# Reading an antibody interface on an ArsR family regulator

An arginine on a helix of the target, an ArsR family transcriptional regulator, meets aspartate and tyrosine side chains of our starting antibody Fv. Elsewhere the site offers polar helical residues, strands bearing valine and isoleucine, and a serine-glycine loop. Every structure and outcome here comes from computation, and none has been measured.

Target: MNFKELTRNDMRLAMLRSIQDDGYALNESVLQSVLKLYGHNVSRDQVRTQIRWLEEQGLVSVEDVSGILVAKLTGRGVDVANGSAVVDGVKRPRPRG

Starting Fv: VH: QVQLVQSGAEVKKPGASVKVSCKAFGYTFTLYYIHWVRQAPGQGLEWVGWIDPNNGDTRYAQKFQGRVTMTRDTSISTAYMELSRLRSDDTAVYYCARFDLFNFIYGFDYWGQGTMVTVSS VL: DIQMTQSPSSVSASVGDRVTIACQASQSIKDSLNWYQQRPGKAPQLLIYKATNLYSGVPSRFSGSGSGTDFTLTINSLQPEDFATYYCQQTHGSPTTFGGGTKLEIK

Predicted structure:
């Protein structure tokens, strides 16, 4: 797995955990802002692409509100964010300490 | 006490530009999109565009593409709309409004008081 | 763009009357419809969001119904302060669009 894939997988986990921590739903703008705090400087389009990928995996559901995506965490998304399930393409979280 | 406070009325000649400000109070400015909506005298509401204060991204109605520029200054929680090459049919009250995606209302829950822009020769 | 058609364009009614205002979308917008009240000389105010949800502080005489393409705002027992123009708005498609408005005049 190359560095780009590792960084992407880490970013996807950060998205899931951020959605979980902020009431199980976040819009694309807030997610972009949060990802910057985790050291991921990504464009709006990159965030939208990752939201759609997470939706395809069943980890979030997505609502499109006049062109702005809102990602809502699913039960499977919670399991992946917590490490209770594993999805290829999402970094496995560390055990809570 | 969420509040949006707009700059004062403007009188302009055709061909000029106008810049309207919208200062936000009582909430985290970067969490909510600001939309601009105008209303010509005796007419309905017309959407002009939005700005995402978080990153400065914008989207404009096709009718205004090339004539409108929306910006913001996050240090003073203020959004701006500039409309150029003014013509008489741009005479309207221009509103800023907060679009609440964050609380999942998906509507304009707070509006500025409006800024009258009059374009006359 | 999704077109929003309001009817009637104006209505006259008496205090105590029940008033119904319609809004029709050019394609399905599911429940993504809002209603606003605009009093003369004032900014619009949110009344109803997601077709049926009463916004905080809005009197219970206001209600919204409908889904898909056909929506209705109902005002039960009309009051003098309800003299205003009412607008619907869809938030399903991009861009967001408004109905043409319905002016409510008190007899």
């Amino acid at each position: 797995m190359n560095f780009k894939e590792l960084t992407r997988n880490d970013m996807r986990l950060a998205m899931l955990r951020s959605i979980q921590d902020d009431g199980y739903a976040l819009n694309e703008s807030v997610l972009q802002s949060v990802l910057k705090l985790y050291g991921h400087n990504v464009s709006r389009d990159q965030v939208r692409t990752q939201i759609r990928w997470l939706e395809e995996q069943g980890l979030v559901s997505v609502e499109d509100v006049s062109g702005i995506l809102v990602a809502k965490l699913t039960g499977r998304g919670v399991d992946v964010a917590n490490g209770s399930a594993v999805v290829d393409g999402v970094k496995r979280p560390r055990p809570r300490g | 006490q969420v509040q949006l406070v707009q700059s004062g009325a403007e009188v302009k000649k055709p061909g000029a530009s106008v810049k309207v400000s919208c200062k936000a109070f009582g909430y985290t400015f970067t969490l909510y999109y600001i939309h601009w909506v105008r209303q010509a005298p005796g007419q309905g509401l017309e959407w002009v565009g939005w700005i995402d204060p978080n990153n400065g991204d914008t989207r404009y109605a096709q009718k205004f593409q090339g004539r409108v520029t929306m910006t913001r200054d996050t240090s003073i929680s203020t959004a701006y709309m500039e409309l150029s090459r003014l013509r008489s049919d741009d005479t309207a009250v221009y509103y800023c409004a907060r679009f609440d995606l964050f609380n999942f209302i998906y509507g304009f829950d707070y509006w500025g008081q409006g800024t009258m822009v009059t374009v006359s020769s | 763009d999704i077109q929003m058609t309001q009817s009637p364009s104006s209505v006259s009614a008496s205090v105590g009357d029940r008033v119904t205002i319609a809004c029709q979308a050019s394609q399905s917008i599911k429940d993504s419809l809002n209603w606003y009240q605009q009093r003369p000389g004032k900014a619009p105010q949110l009344l109803i969001y997601k077709a049926t949800n009463l916004y905080s502080g809005v009197p219970s005489r206001f209600s919204g119904s409908g889904s898909g393409t056909d929506f209705t705002l109902t005002i039960n027992s009309l009051q003098p302060e309800d003299f205003a123009t009412y607008y619907c708005q869809q938030t399903h498609g991009s861009p967001t669009t408004f109905g043409g408005g319905t002016k409510l005049e008190i007899k």

Numbering is sequential along each chain. Antibody residues are marked heavy or light, and unmarked ones belong to the target. Each variant is compared with its parent, the best design so far.

## 1. Heavy L31I

What happens when heavy L31I shifts a side-chain branch in CDR-H1? The predicted effect is strongly negative. The leucine only grazes V30, yet the variant cannot be placed reliably on the target. So faint a contact does not explain the result.

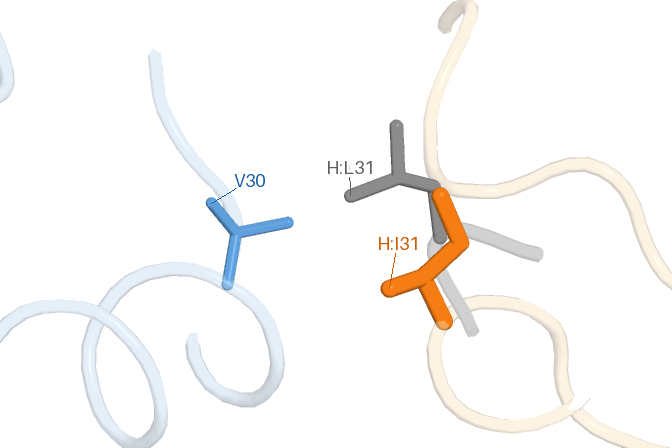
Heavy L31I near V30, with the old side chain gray, the new one orange and the target blue. Dashes in these pictures mark polar contacts in a single prediction; the description keeps to bonds found in a majority of the models.

## 2. Light G93L

How does CDR-L3 take the added side chain of light G93L? The mutation is predicted to destabilize the complex. The glycine backbone hydrogen-bonds to S66, while the leucine variant has no dependable binding geometry. The loop may need glycine's small size or flexibility.

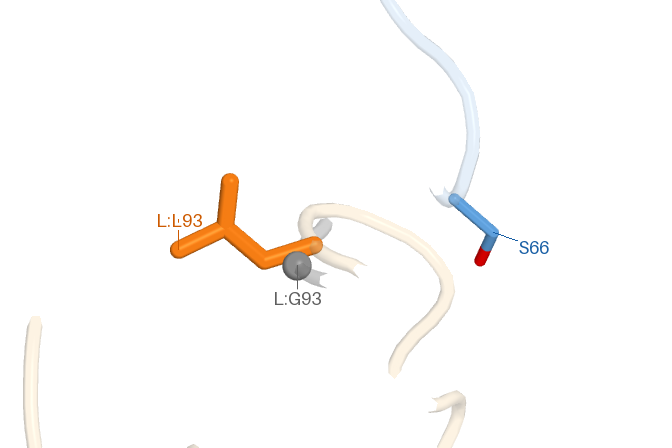
Light G93L beside target S66.

## 3. Heavy N54D

What does a negative charge do in heavy N54D? It is predicted to destabilize the complex severely. This CDR-H2 asparagine hydrogen-bonds to S33 and the backbone of S29, and the variant yields no trustworthy arrangement. Aspartate lacks the amide's hydrogen-bond donor, which may be the reason.

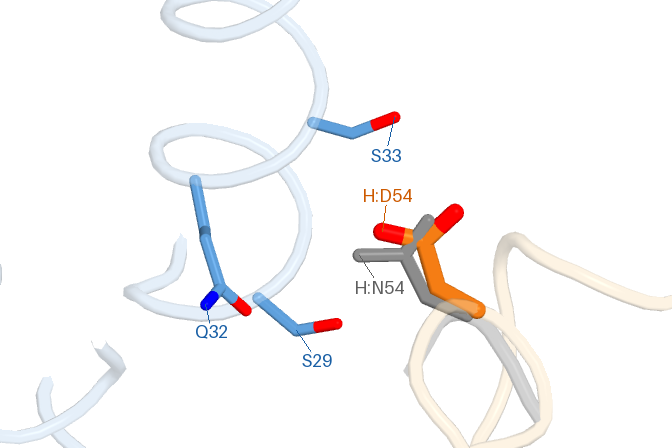
Heavy N54D laid onto the parent's pose, with S29, Q32 and S33.

## 4. Heavy N55L

And if the neighbouring asparagine turns hydrophobic, in heavy N55L? Predicted stability is about the same, so the parent stays. A hydrogen bond to Q32 gives way to packing against S29 and Q32, apparently an even trade.

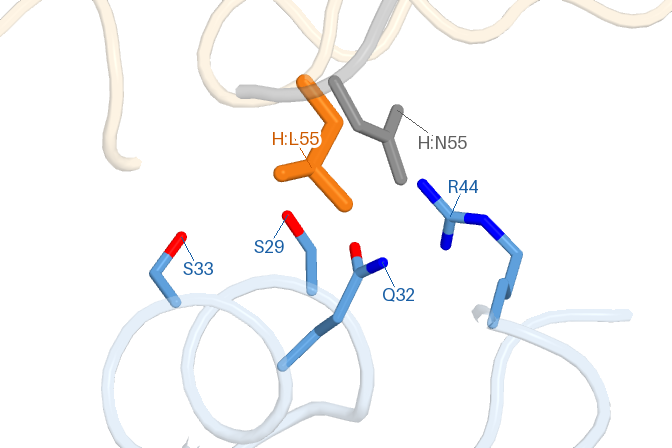
Heavy N55L among S29, Q32, S33 and R44.

## 5. Light G93Y

How does an aromatic ring fare in light G93Y? Its predicted effect is negative. Where glycine offers a backbone hydrogen bond to S66, tyrosine leaves the binding mode uncertain. As with leucine, crowding or lost backbone freedom is a plausible cause.

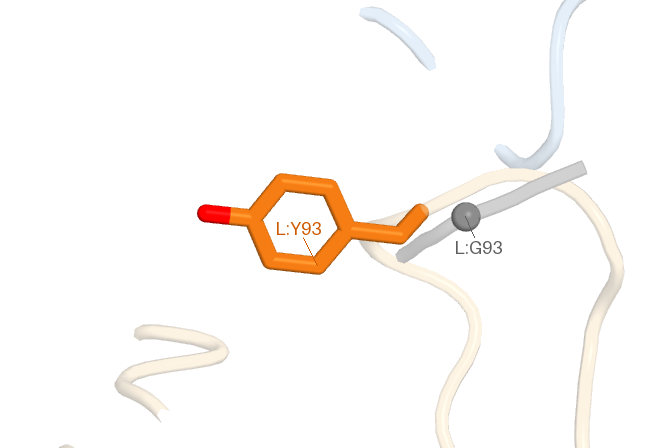
Light G93Y, with no target residue near enough to draw.

## 6. Heavy N55D

What follows when heavy N55D replaces an amide with a carboxylate? The mutation is predicted to stabilize the complex, and this variant becomes the parent. The hydrogen bond to Q32 is exchanged for a salt bridge to R44, which heavy D57 gives up. Heavy Y106 also gains packing on V70, while light D31 comes near the like-charged E63. Heavy position 55 may be better placed than heavy 57 to pair with the arginine.

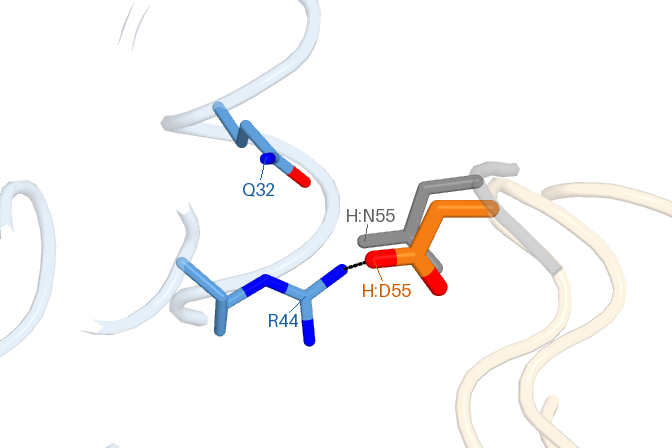
Heavy N55D with Q32 and R44.

## 7. Heavy F99L

What comes of removing a CDR-H3 ring with heavy F99L? The predicted effect is positive, and the mutation is carried forward. Phenylalanine packs against V65, whereas leucine only brushes V65 and I68.

The benefit may lie in how the surroundings settle. Heavy W50 gains a hydrogen bond to the S66 backbone, light K50 forms a salt bridge with E63, and heavy F104 shifts from V70 to K72. Against that, the backbones of light T91 and light G93 lose hydrogen bonds to S66.

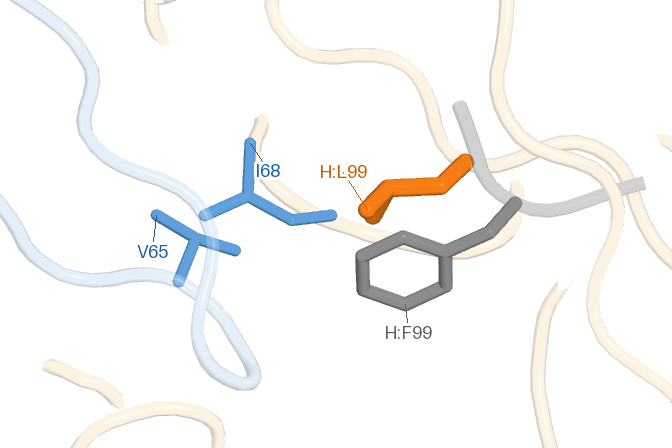
Heavy F99L beside V65 and I68.

## 8. Heavy L101D

How does the site receive the acid of heavy L101D? A large destabilization is predicted. Leucine nestles against N27, V65, I68 and V70, but aspartate keeps only N27, adding a hydrogen bond to it. New contacts elsewhere, including a restored heavy D57 salt bridge to R44, seem unable to repay the lost hydrophobic packing.

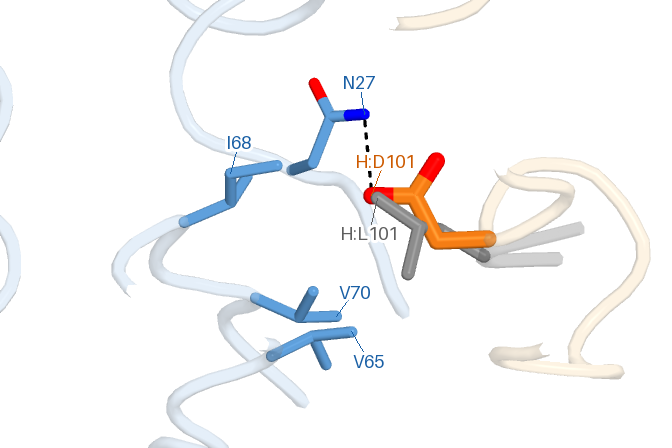
Heavy L101D with N27, V65, I68 and V70.

## 9. Heavy Y106K

What if heavy Y106K trades a ring for a positive charge? The predicted effect is negative. Lysine still lies against E63 and V65 and adds a salt bridge to E63, but it loses V70. The ring's broad surface is probably worth more here than the ion pair.

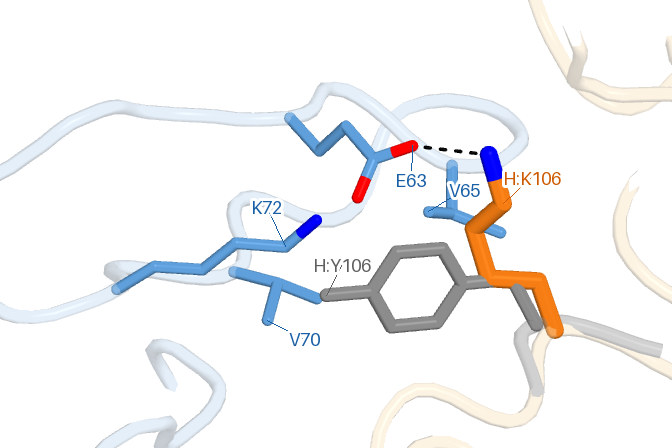
Heavy Y106K with E63, V65, V70 and K72.

## 10. Light P95S

Does it matter when light P95S removes a proline from CDR-L3? It is predicted to stabilize the complex, giving a new parent. Proline has no lasting target contact, and serine only skims S66 and G67. Light G93, however, gains backbone-to-backbone hydrogen bonds with D64, S66 and G67. Lifting proline's constraint plausibly lets the two backbones align.

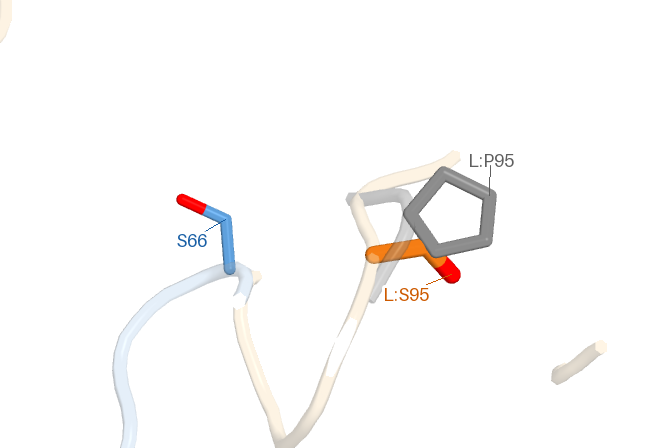
Light P95S near S66.

## 11. Heavy Y33F

What is the hydroxyl removed by heavy Y33F worth? The predicted effect is neutral, and the parent is kept. Phenylalanine preserves the packing on S29 and I68 without the hydrogen bond to R44, suggesting that this bond adds little.

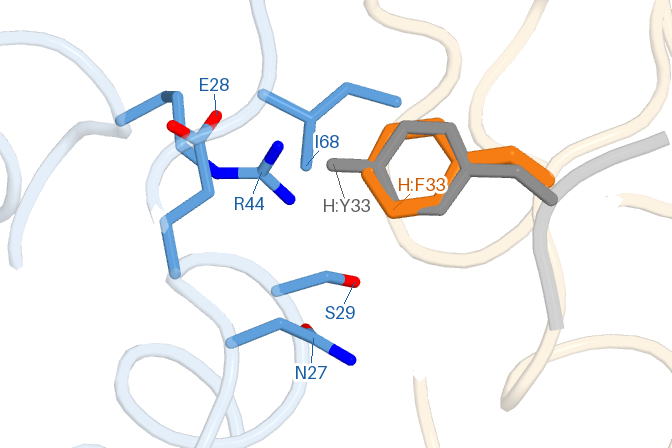
Heavy Y33F with N27, E28, S29, R44 and I68.

## 12. Heavy W50L

How does a smaller hydrophobic residue serve in heavy W50L? It is predicted to destabilize the complex greatly. Tryptophan hydrogen-bonds to the S66 backbone and rests on I68, while leucine scarcely reaches either. Heavy F104 and light T96 also lose packing, although heavy R59 and heavy F102 gain contacts. The indole seems to supply both reach and a donor.

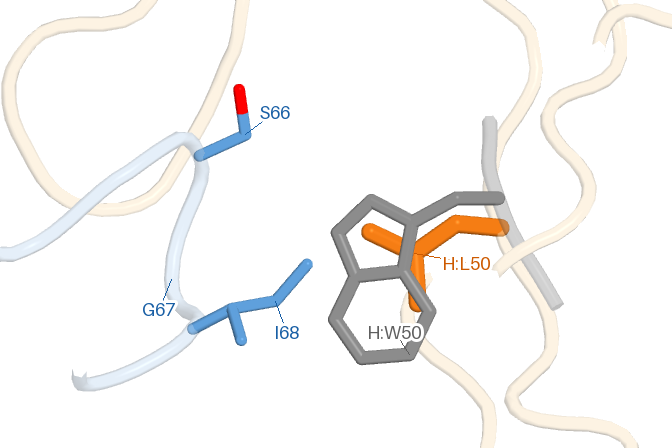
Heavy W50L with S66, G67 and I68.

## 13. Heavy Y33I

What changes when heavy Y33I removes the whole ring? Predicted stability hardly moves, and tyrosine stays. Isoleucine holds on to I68 but loses S29 and R44. Heavy D57 regains its salt bridge with R44, which may compensate.

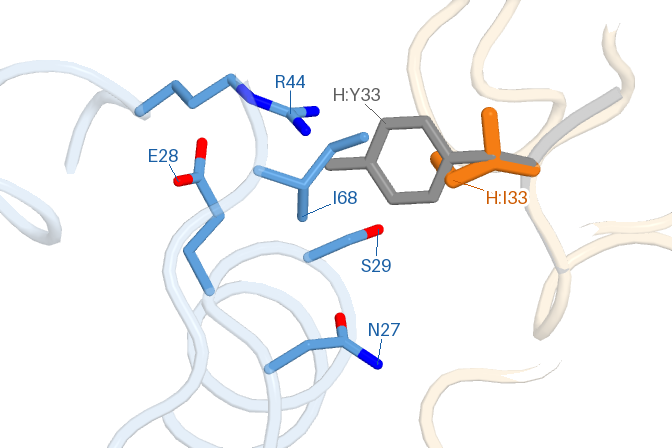
Heavy Y33I with N27, E28, S29, R44 and I68.

## 14. Heavy L31K

Where does the long, charged side chain of heavy L31K leave us? The predicted effect is negative. Leucine lightly touches V30, and lysine is just as tentative with N27 and V30. These contacts offer no clear explanation, though the isoleucine and lysine results together hint that leucine helps shape CDR-H1.

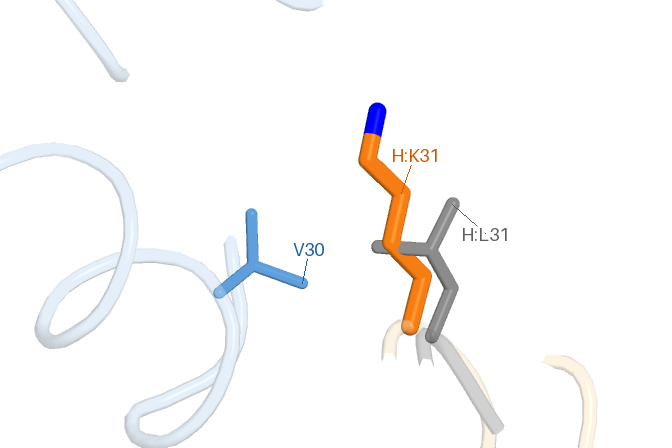
Heavy L31K near V30.

## 15. Light T96I

What does the more hydrophobic light T96I bring? Essentially no change is predicted, and the parent stands. Both side chains sit against S66. Light G93 loses its backbone bonds to D64 and G67, a caution against crediting those bonds alone for the effect of light P95S.

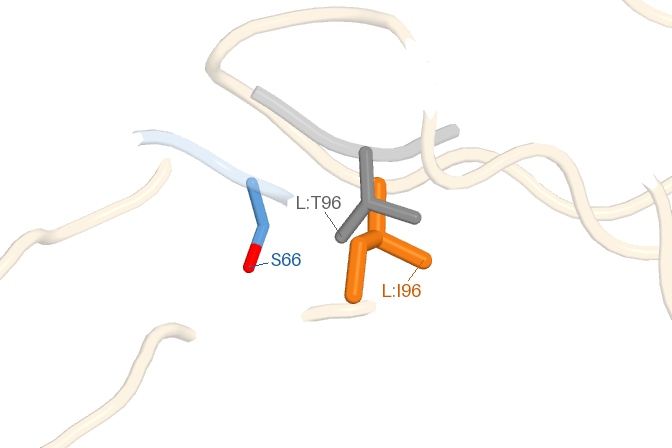
Light T96I beside S66.

## 16. Heavy F104N

How does an amide compare with a ring in heavy F104N? The two are about level in predicted stability, so phenylalanine remains. Packing on A25 and K72 is replaced by a hydrogen bond to K72, and either seems to serve.

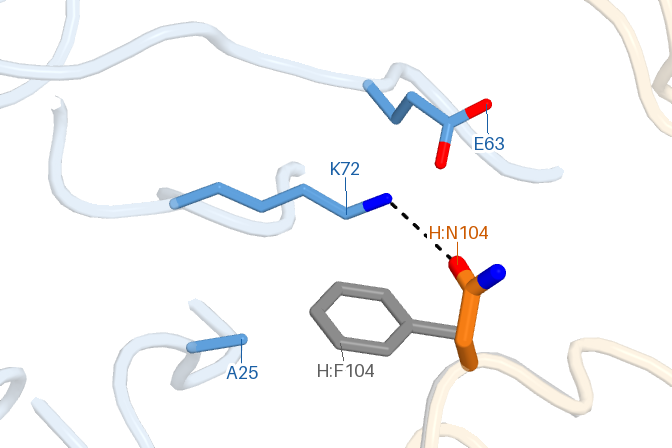
Heavy F104N with A25, E63 and K72.

## 17. Heavy W50V

What about the short, branched side chain of heavy W50V? It is predicted to destabilize the complex. Valine loses tryptophan's hold on S66 and I68, and light G93 and light T96 lose contacts too. Heavy R59 picks up a hydrogen bond to the S66 backbone, perhaps explaining why the penalty is smaller than with leucine.

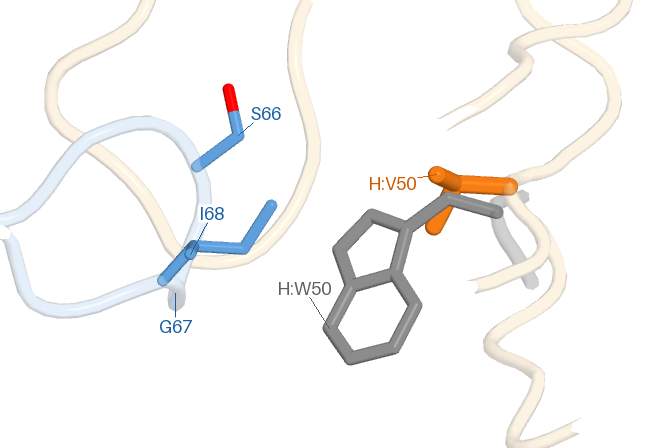
Heavy W50V with S66, G67 and I68.

## 18. Heavy D52S

What results when heavy D52S swaps an acid for a hydroxyl? The predicted effect is negative. Serine keeps the hydrogen bond to S29 but cannot form the salt bridge with R44, pointing to charge as the missing contribution.

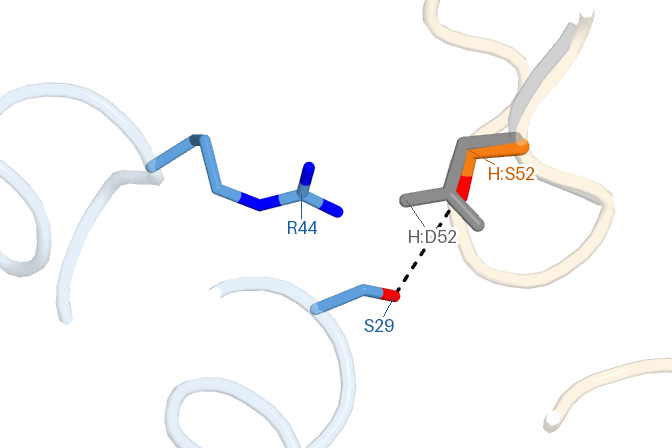
Heavy D52S with S29 and R44.

## The resulting design

The best design is variant 10, carrying heavy N55D + heavy F99L + light P95S. Its complex is predicted to be far more stable than the starting one, and its interface is modelled with confidence.

Final Fv: VH: QVQLVQSGAEVKKPGASVKVSCKAFGYTFTLYYIHWVRQAPGQGLEWVGWIDPNDGDTRYAQKFQGRVTMTRDTSISTAYMELSRLRSDDTAVYYCARLDLFNFIYGFDYWGQGTMVTVSS VL: DIQMTQSPSSVSASVGDRVTIACQASQSIKDSLNWYQQRPGKAPQLLIYKATNLYSGVPSRFSGSGSGTDFTLTINSLQPEDFATYYCQQTHGSSTTFGGGTKLEIK

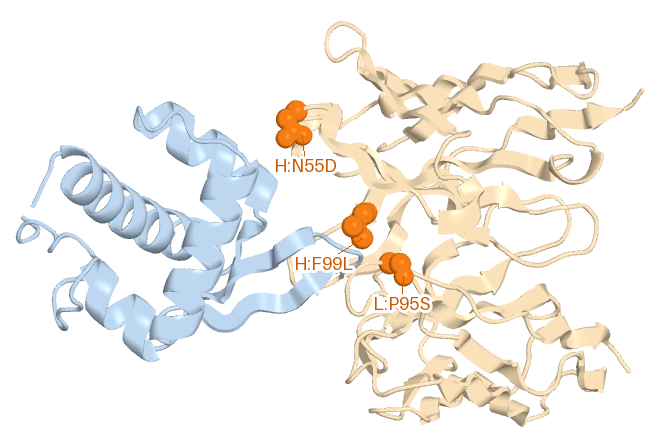
The whole final complex, with the target pale blue, the antibody pale orange and the side chains that differ from the start as orange spheres.

## What does this target want?

At the helices, the predictions favor aspartates at heavy 52 and 55 to pair with R44, and asparagine at heavy 54 for S29 and S33. On the strands, they favor hydrophobic heavy L101 against V65, I68 and V70, aromatic heavy Y106 over E63 and V65, and leucine over phenylalanine at heavy 99. At the S66 loop, they favor the large donor side chain of heavy W50 and close backbone pairing, with glycine at light 93 and serine at light 95.

Heavy 33, heavy 104 and light 96 tolerate the replacements tried. The predictions argue against acids at heavy 54 or 101, lysine at heavy 106, bulk at light 93, shrinking heavy W50, neutralizing heavy D52, and replacing heavy L31 merely because it makes so little contact.